Side-chain changes in a minibinder against a DUF86 protein

The site on this target, a DUF86 domain-containing protein from the Patescibacteria group, poses a problem of mixed chemistry: a binder must cover nonpolar helical surface while accommodating the glutamates and arginines around it. All structures here, and all effects on binding, are computed rather than measured.

Target: MDNFEKISLRLAKLEEYRKALNRFKAVEAVDLQKDRDKAAIVERNLQLAIECCVDIAELLIISGRLKKADDGKDAIIIVGEAGIIDKEFAREFSKTVGFRNLLIHEYLDIDYQKVAENLKSNLEDFEVFAQSVARYLTG

Starting 65-residue, three-helix binder: MSKEERRKRNLEKFKKLYEEYLKTGKVPEEEYDDPFDGVKEILKKHPGPEAEKALKTLFRLAAKP

Predicted complex (target, then binder):
Amino acid sequence: MDNFEKISLRLAKLEEYRKALNRFKAVEAVDLQKDRDKAAIVERNLQLAIECCVDIAELLIISGRLKKADDGKDAIIIVGEAGIIDKEFAREFSKTVGFRNLLIHEYLDIDYQKVAENLKSNLEDFEVFAQSVARYLTG
Amino acid sequence: MSKEERRKRNLEKFKKLYEEYLKTGKVPEEEYDDPFDGVKEILKKHPGPEAEKALKTLFRLAAKP
Repeated sequence: MDNFEKISLRLAKLEEYRKALNRFKAVEAVDLQKDRDKAAIVERNLQLAIECCVDIAELLIISGRLKKADDGKDAIIIVGEAGIIDKEFAREFSKTVGFRNLLIHEYLDIDYQKVAENLKSNLEDFEVFAQSVARYLTG
Repeated sequence: MSKEERRKRNLEKFKKLYEEYLKTGKVPEEEYDDPFDGVKEILKKHPGPEAEKALKTLFRLAAKP
């Protein structure tokens, strides 16, 4: 399979970002608002985890010769339509990619309530995505 | 053979390749249309801790139902 090595390395990176975030899964918005260092760690690892998933999806599109994606959200959808990840999961997970855009473009106005509320489910989504990709690579 | 059975078989072969590498330090030569060329590429390009992280992560994720 083309891009097997590149995708596998990114799965390991995603695991690193997930592990870094996991110690904050019980964090509350006030903790992030009061502690700039903690907020920076959460924001950066969340952004990097999402970028890793988009990179993996784009590599899968290339290796599978799937239709060209318009953006990162579309890449996740296309991978779901191809059956590499569950189609319904892909639709929901693509919303997390949209959240990454808010982290980048609205740097000065981040909604820490939304970050804290979604962190646990985002971590679960990253694991489901990674499992589906790994099963595809080995199937 | 089902997709799940094929995946499990392939995973066991990947693990065996990695275990042999750990014992011998050698990566078998690539074969035409080699289904294991990706694992061999990882071992050749990223020997040591990086390959270990990548392959152990892959094996853990793929083993889950």

Each variant is compared with its parent, the best design up to that point. Every change is in the binder.

Variant 1. Phe14Met and Tyr18Leu alter helix 1, where Phe14 rests against target Phe4 and Thr138 and Tyr18 makes no lasting contact. The pair is expected to help, and becomes the parent. Met14 keeps only Thr138, and Leu18 stays off the interface, so these contacts do not explain the gain.

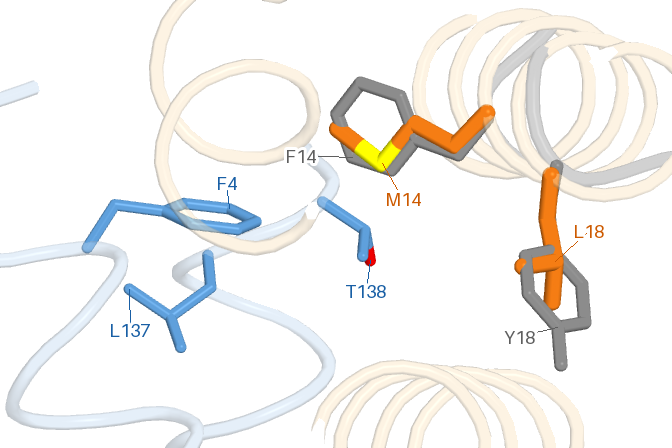
Phe14Met and Tyr18Leu near target Phe4, Leu137 and Thr138, with old side chains gray, new ones orange and target residues blue. Only one of the repeated predictions is pictured each time, with dashes for its possible hydrogen bonds; the text counts only contacts that most of the models share.

Variant 2. Leu22Glu in helix 1 and Pro49Glu in helix 3 replace residues that do not engage the target. Together they are expected to hurt badly. Neither glutamate reaches it, but binder Arg60 loses its salt bridge to target Glu127 and binder Ile42 leaves target Phe4, suggesting an indirect shift in the fit.

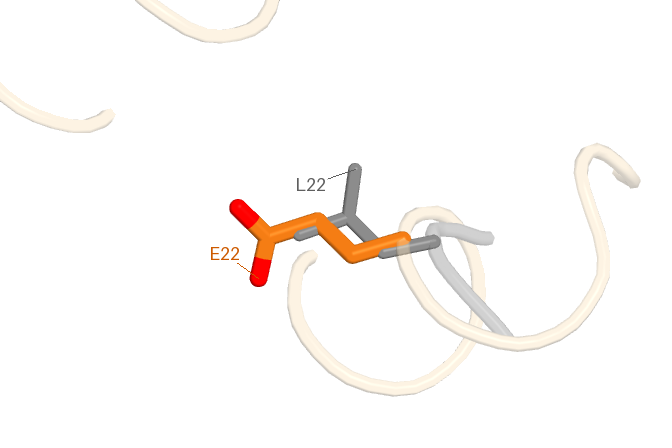
Leu22Glu, with no target residue close enough to draw.

Variant 3. Ile42Tyr enlarges a helix 2 residue lying against target Phe4 and Glu5, while Lys53Arg alters a helix 3 salt bridge partner of target Glu16. The variant is expected to hurt greatly. Tyr42 adds target Ser8, but Arg53 disengages and binder Arg7 and Asn10 lose target Thr138. The bulkier ring may displace the helices.

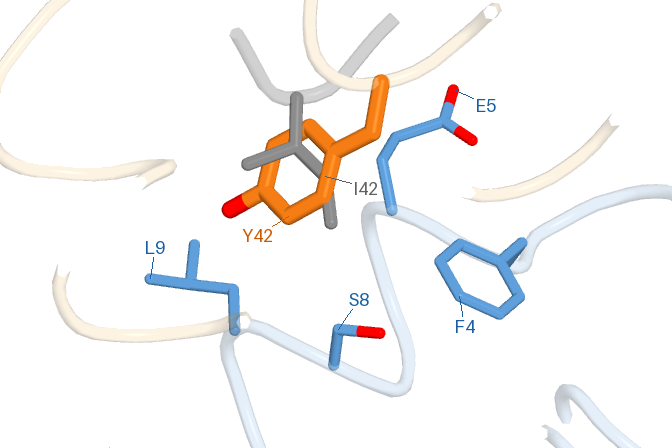
Ile42Tyr beside target Phe4, Glu5, Ser8 and Leu9.

Variant 4. Met14Leu changes a contact with target Thr138, and Leu58Ala shortens a helix 3 side chain that touches target Phe4, Ala134, Leu137 and Thr138. This combination is expected to hurt severely. No reliable bound arrangement emerges, plausibly because alanine leaves the nonpolar pocket unfilled.

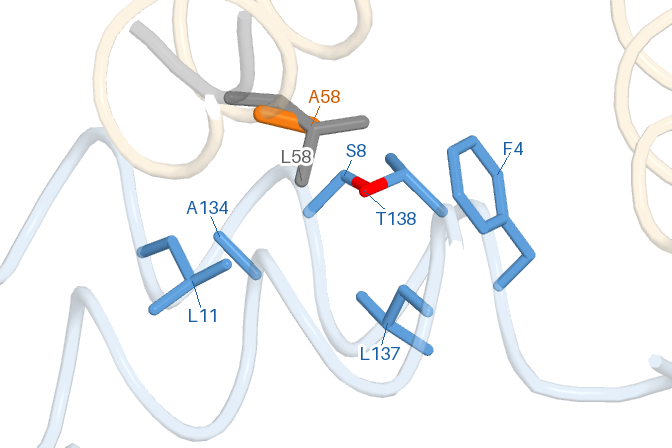
Leu58Ala among target Phe4, Leu11, Ala134, Leu137 and Thr138.

Variant 5. Leu61Arg and Ala62Gln fall in helix 3, where Leu61 covers target Leu11, Ala130, Gln131 and Ala134, and Ala62 meets target Ala134 and Thr138. They are expected to hurt heavily, and the binder's placement becomes uncertain. Long polar side chains probably suit this close, largely nonpolar surface poorly.

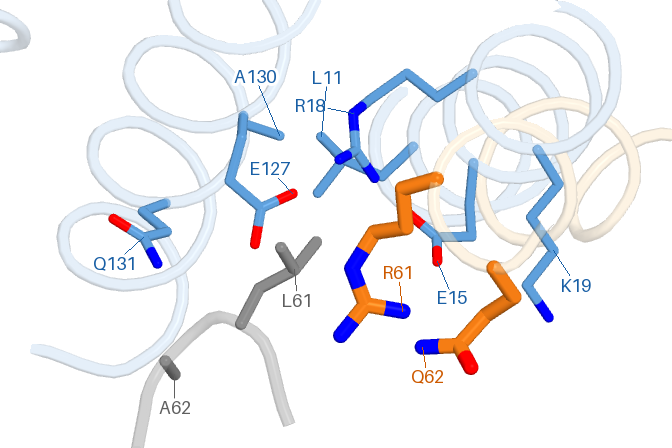
Leu61Arg and Ala62Gln, overlaid on the parent's pose, near target Leu11, Glu15, Glu127, Ala130 and Gln131.

Variant 6. Arg60Thr removes the side chain that forms salt bridges with target Glu15 and Glu127, and Leu61Arg again replaces the leucine over target Leu11 and Ala134. The result is expected to hurt greatly, with no dependable model of the complex. An arginine one position along apparently cannot make up for both lost roles.

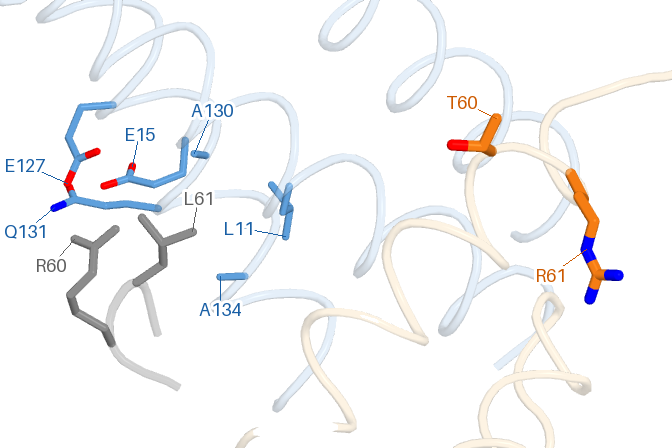
Leu61Arg and Arg60Thr, overlaid on the parent's pose, near target Leu11, Glu15, Glu127 and Ala134.

Variant 7. Ile42Lys adds charge where isoleucine meets target Phe4 and Glu5, and Ala62Ser adds a hydroxyl against target Ala134 and Thr138. These changes are expected to hurt sharply. The binder finds no convincing position, perhaps because burying polar groups costs more than pairing with target Glu5 could return.

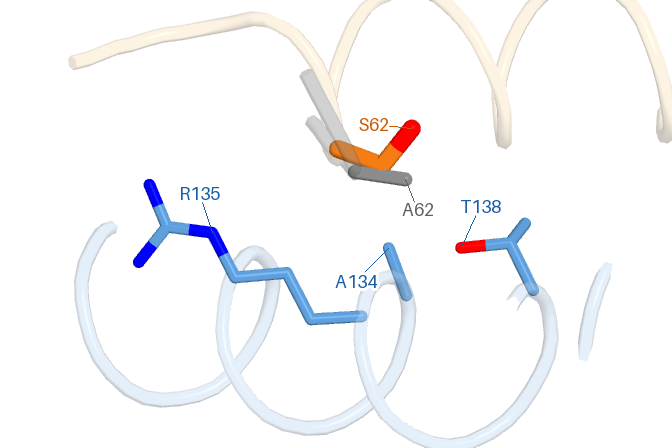
Ala62Ser beside target Ala134, Arg135 and Thr138.

Variant 8. Met14Phe restores the original ring next to target Thr138, Lys15Ala trims a noncontacting neighbor, and Lys53Glu reverses the charge paired with target Glu16. The set is expected to hurt considerably. Phe14 keeps Thr138, but Glu53 disengages, and binder Arg7 and Asn10 lose Thr138. Charge repulsion may contribute, though no change is isolated.

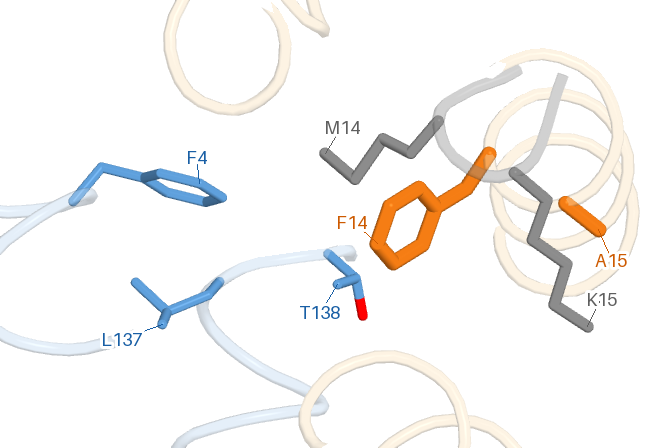
Met14Phe and Lys15Ala near target Phe4, Leu137 and Thr138.

Variant 9. Arg7Gln replaces a helix 1 residue touching target Arg135, Thr138 and Gly139. In helix 2, Val39Ala shrinks a contact with target Phe4, and Glu41Lys reverses a like charge beside target Glu5. The three are expected to hurt badly. Gln7 hydrogen-bonds to Arg135 and Thr138, and Lys41 pairs with Glu5, but Ala39 only grazes Phe4. Lost nonpolar contact may outweigh the polar gains.

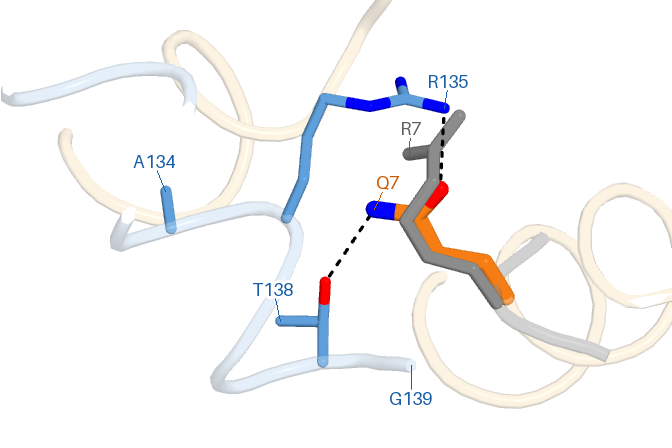
Arg7Gln near target Ala134, Arg135, Thr138 and Gly139.

Variant 10. Gly48Ile, Pro49Glu and Phe59Ile alter helix 3 positions with no persistent target contact. They are expected to help, and all are carried forward. The new residues also stay clear, but binder Asp34 now hydrogen-bonds to the backbone of target Met1, binder Pro35 meets target Phe4, and binder Lys45 pairs with target Glu5. The binder may be settling differently. Pro49Glu is tolerated here, which casts suspicion on Leu22Glu in variant 2.

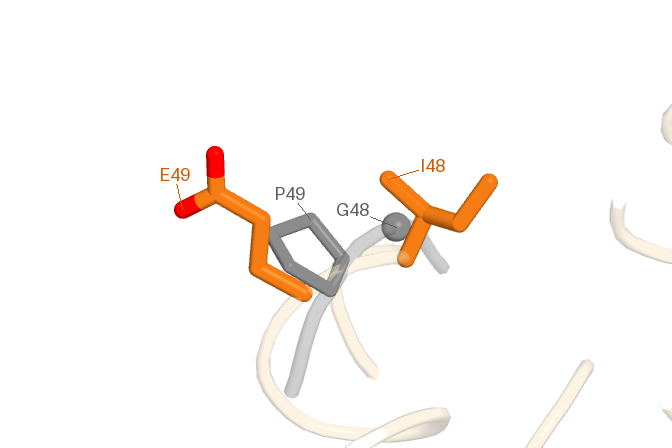
Gly48Ile and Pro49Glu, with no target residue within drawing range.

Variant 11. Leu58Gln changes the leucine in the pocket of target Phe4, Ala134, Leu137 and Thr138, and Ala62Glu changes the alanine against target Ala134 and Thr138. The pair is expected to hurt severely, leaving the binding mode unresolved. Both polar groups would probably shed water without finding good partners.

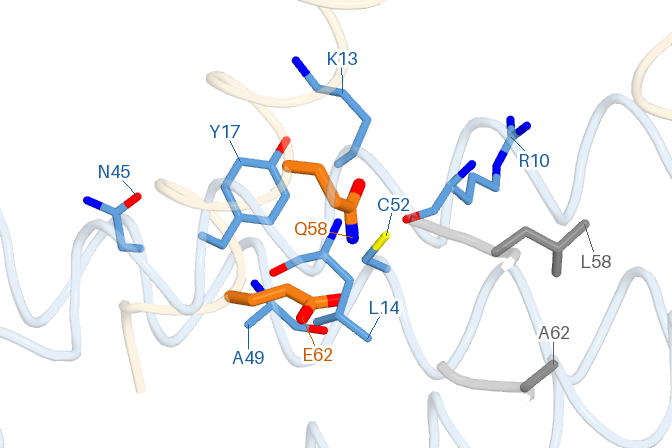
Leu58Gln and Ala62Glu, overlaid on the parent's pose, with target Arg10, Lys13, Leu14, Tyr17 and Asn45.

Variant 12. Ala54Glu enlarges a helix 3 residue that brushes target Ser8, Leu9 and Ala12, while Leu58Arg replaces the pocket leucine beside target Phe4 and Leu137. This too is expected to hurt greatly. No trustworthy complex forms, consistent with bulky charges being forced into a tight, nonpolar space.

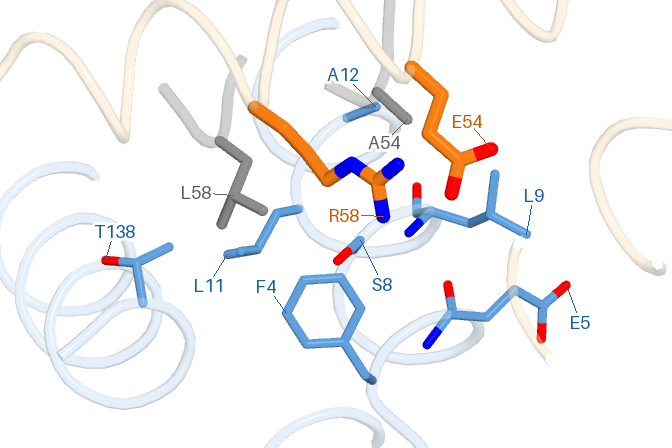
Leu58Arg and Ala54Glu, overlaid on the parent's pose, near target Phe4, Ser8, Leu9, Ala12 and Thr138.

Variant 13. Lys15Glu and Leu17Met alter helix 1 residues that lie off the interface. The variant is expected to help, and replaces the parent. Neither new side chain engages the target, and binder Lys45 merely adds packing against target Glu5, so the contacts say little about the cause.

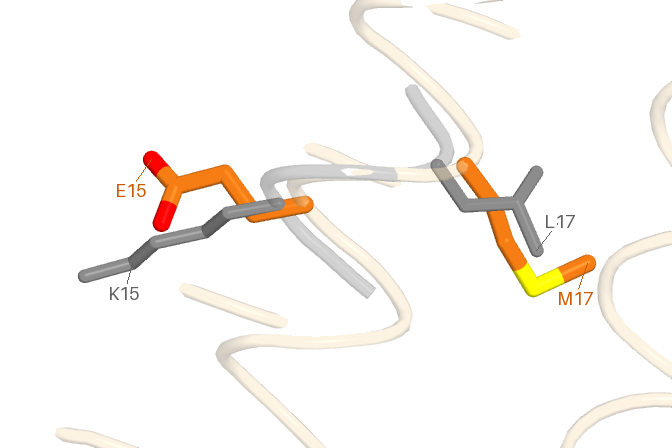
Lys15Glu and Leu17Met, with no target residue near enough to show.

Variant 14. Arg6Lys changes a helix 1 residue skimming target Gly139, and Leu58Phe enlarges the side chain among target Phe4, Ala134, Leu137 and Thr138. They are expected to hurt. Lys6 makes no contact, Phe58 trades Thr138 for target Leu11, and binder Leu61 loses Ala134. The ring probably suits the pocket's chemistry but not its size.

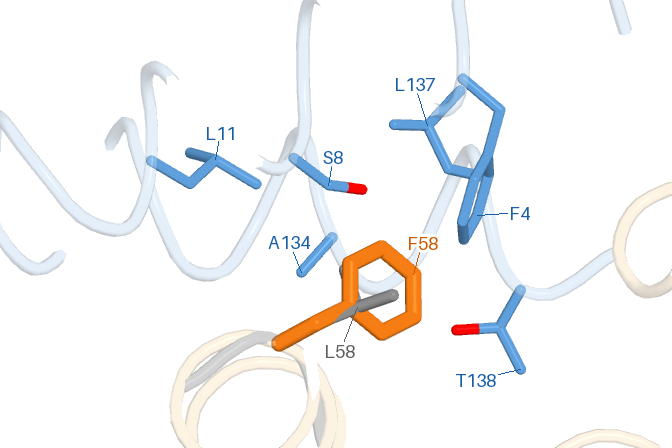
Leu58Phe among target Phe4, Leu11, Ala134, Leu137 and Thr138.

Variant 15. Arg7Leu, Asn10Asp and Leu11Met all affect helix 1 contacts with target Thr138, whose backbone is hydrogen-bonded to Asn10. Arg7 also touches target Arg135 and Gly139. The trio is expected to hurt. Leu7 retains only Arg135, Met11 keeps Thr138, and Asp10 loses the hydrogen bond, plausibly because aspartate's side chain cannot donate one.

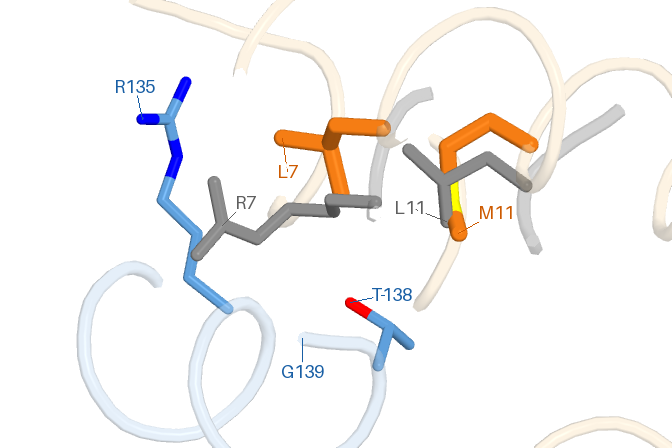
Arg7Leu and Leu11Met near target Arg135, Thr138 and Gly139.

Variant 16. Val39Leu lengthens a contact with target Phe4, and Lys64Glu reverses the charge of a tail residue that lies against target Gln131 and hydrogen-bonds through its backbone to target Arg135. These are expected to hurt substantially. Leu39 scarcely reaches Phe4, and Glu64 keeps only the backbone bond. A poorer fit at Phe4, or repulsion from nearby target Glu127, could be responsible.

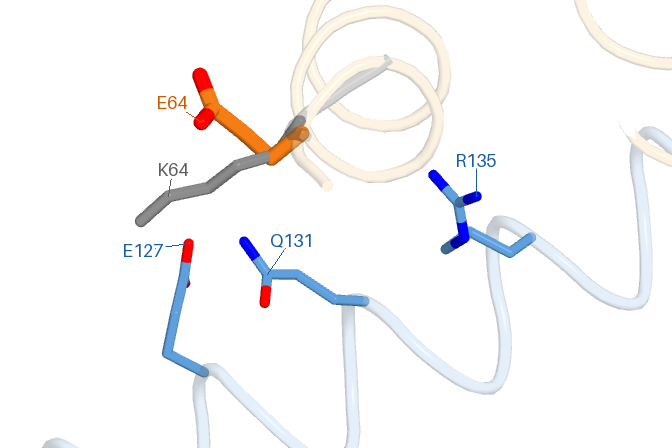
Lys64Glu near target Glu127, Gln131 and Arg135.

Variant 17. Arg7Leu replaces the arginine against target Arg135, Thr138 and Gly139, and Lys53Glu replaces a lysine that in this parent contacts only target Ala12. The pair is expected to leave binding about the same, and the parent stays. Leu7 keeps Arg135 and Thr138, Glu53 grazes Ala12, and binder Lys64 gains a salt bridge to target Glu127. Neither original positive charge seems essential in this background.

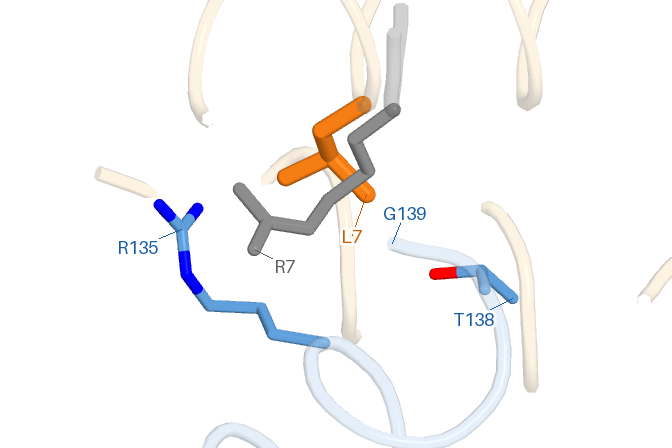
Arg7Leu beside target Arg135, Thr138 and Gly139.

The best design is variant 13, which carries Phe14Met, Lys15Glu, Leu17Met, Tyr18Leu, Gly48Ile, Pro49Glu and Phe59Ile. It is predicted to bind far better than the starting design, with a confidently modelled interface. Of the changed positions, only 14 contacts the target, so the gain is probably largely indirect.

Final binder: MSKEERRKRNLEKMEKMLEEYLKTGKVPEEEYDDPFDGVKEILKKHPIEEAEKALKTLIRLAAKP

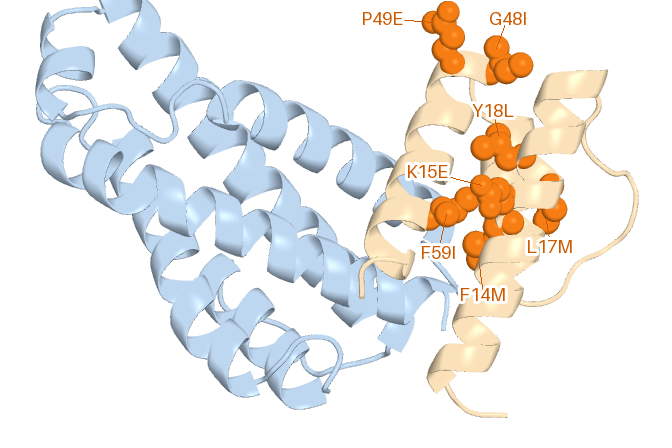
The final complex, with the target pale blue, the binder pale orange and side chains that differ from the start as orange spheres.

The predictions favor a closely fitted nonpolar center on helix 3: binder Leu58 in the pocket of target Phe4, Ala134, Leu137 and Thr138, binder Leu61 over target Leu11 and Ala130, and a small Ala62 against target Ala134. On helix 2, they favor the branched Val39 and Ile42 against target Phe4. At the rim, the preferred design pairs binder Arg60 with target Glu15 and Glu127, sets binder Lys45 and His46 against target Glu5, and has binder Asn10 hydrogen-bonded to the backbone of target Thr138.

Because changes always came in groups, these individual preferences are inferences. The predictions argue against polar or charged side chains in the center, against resizing binder positions 39, 42 or 58, and against trading nonpolar contact for extra hydrogen bonds. They favor keeping that center intact while varying the positions around and behind it.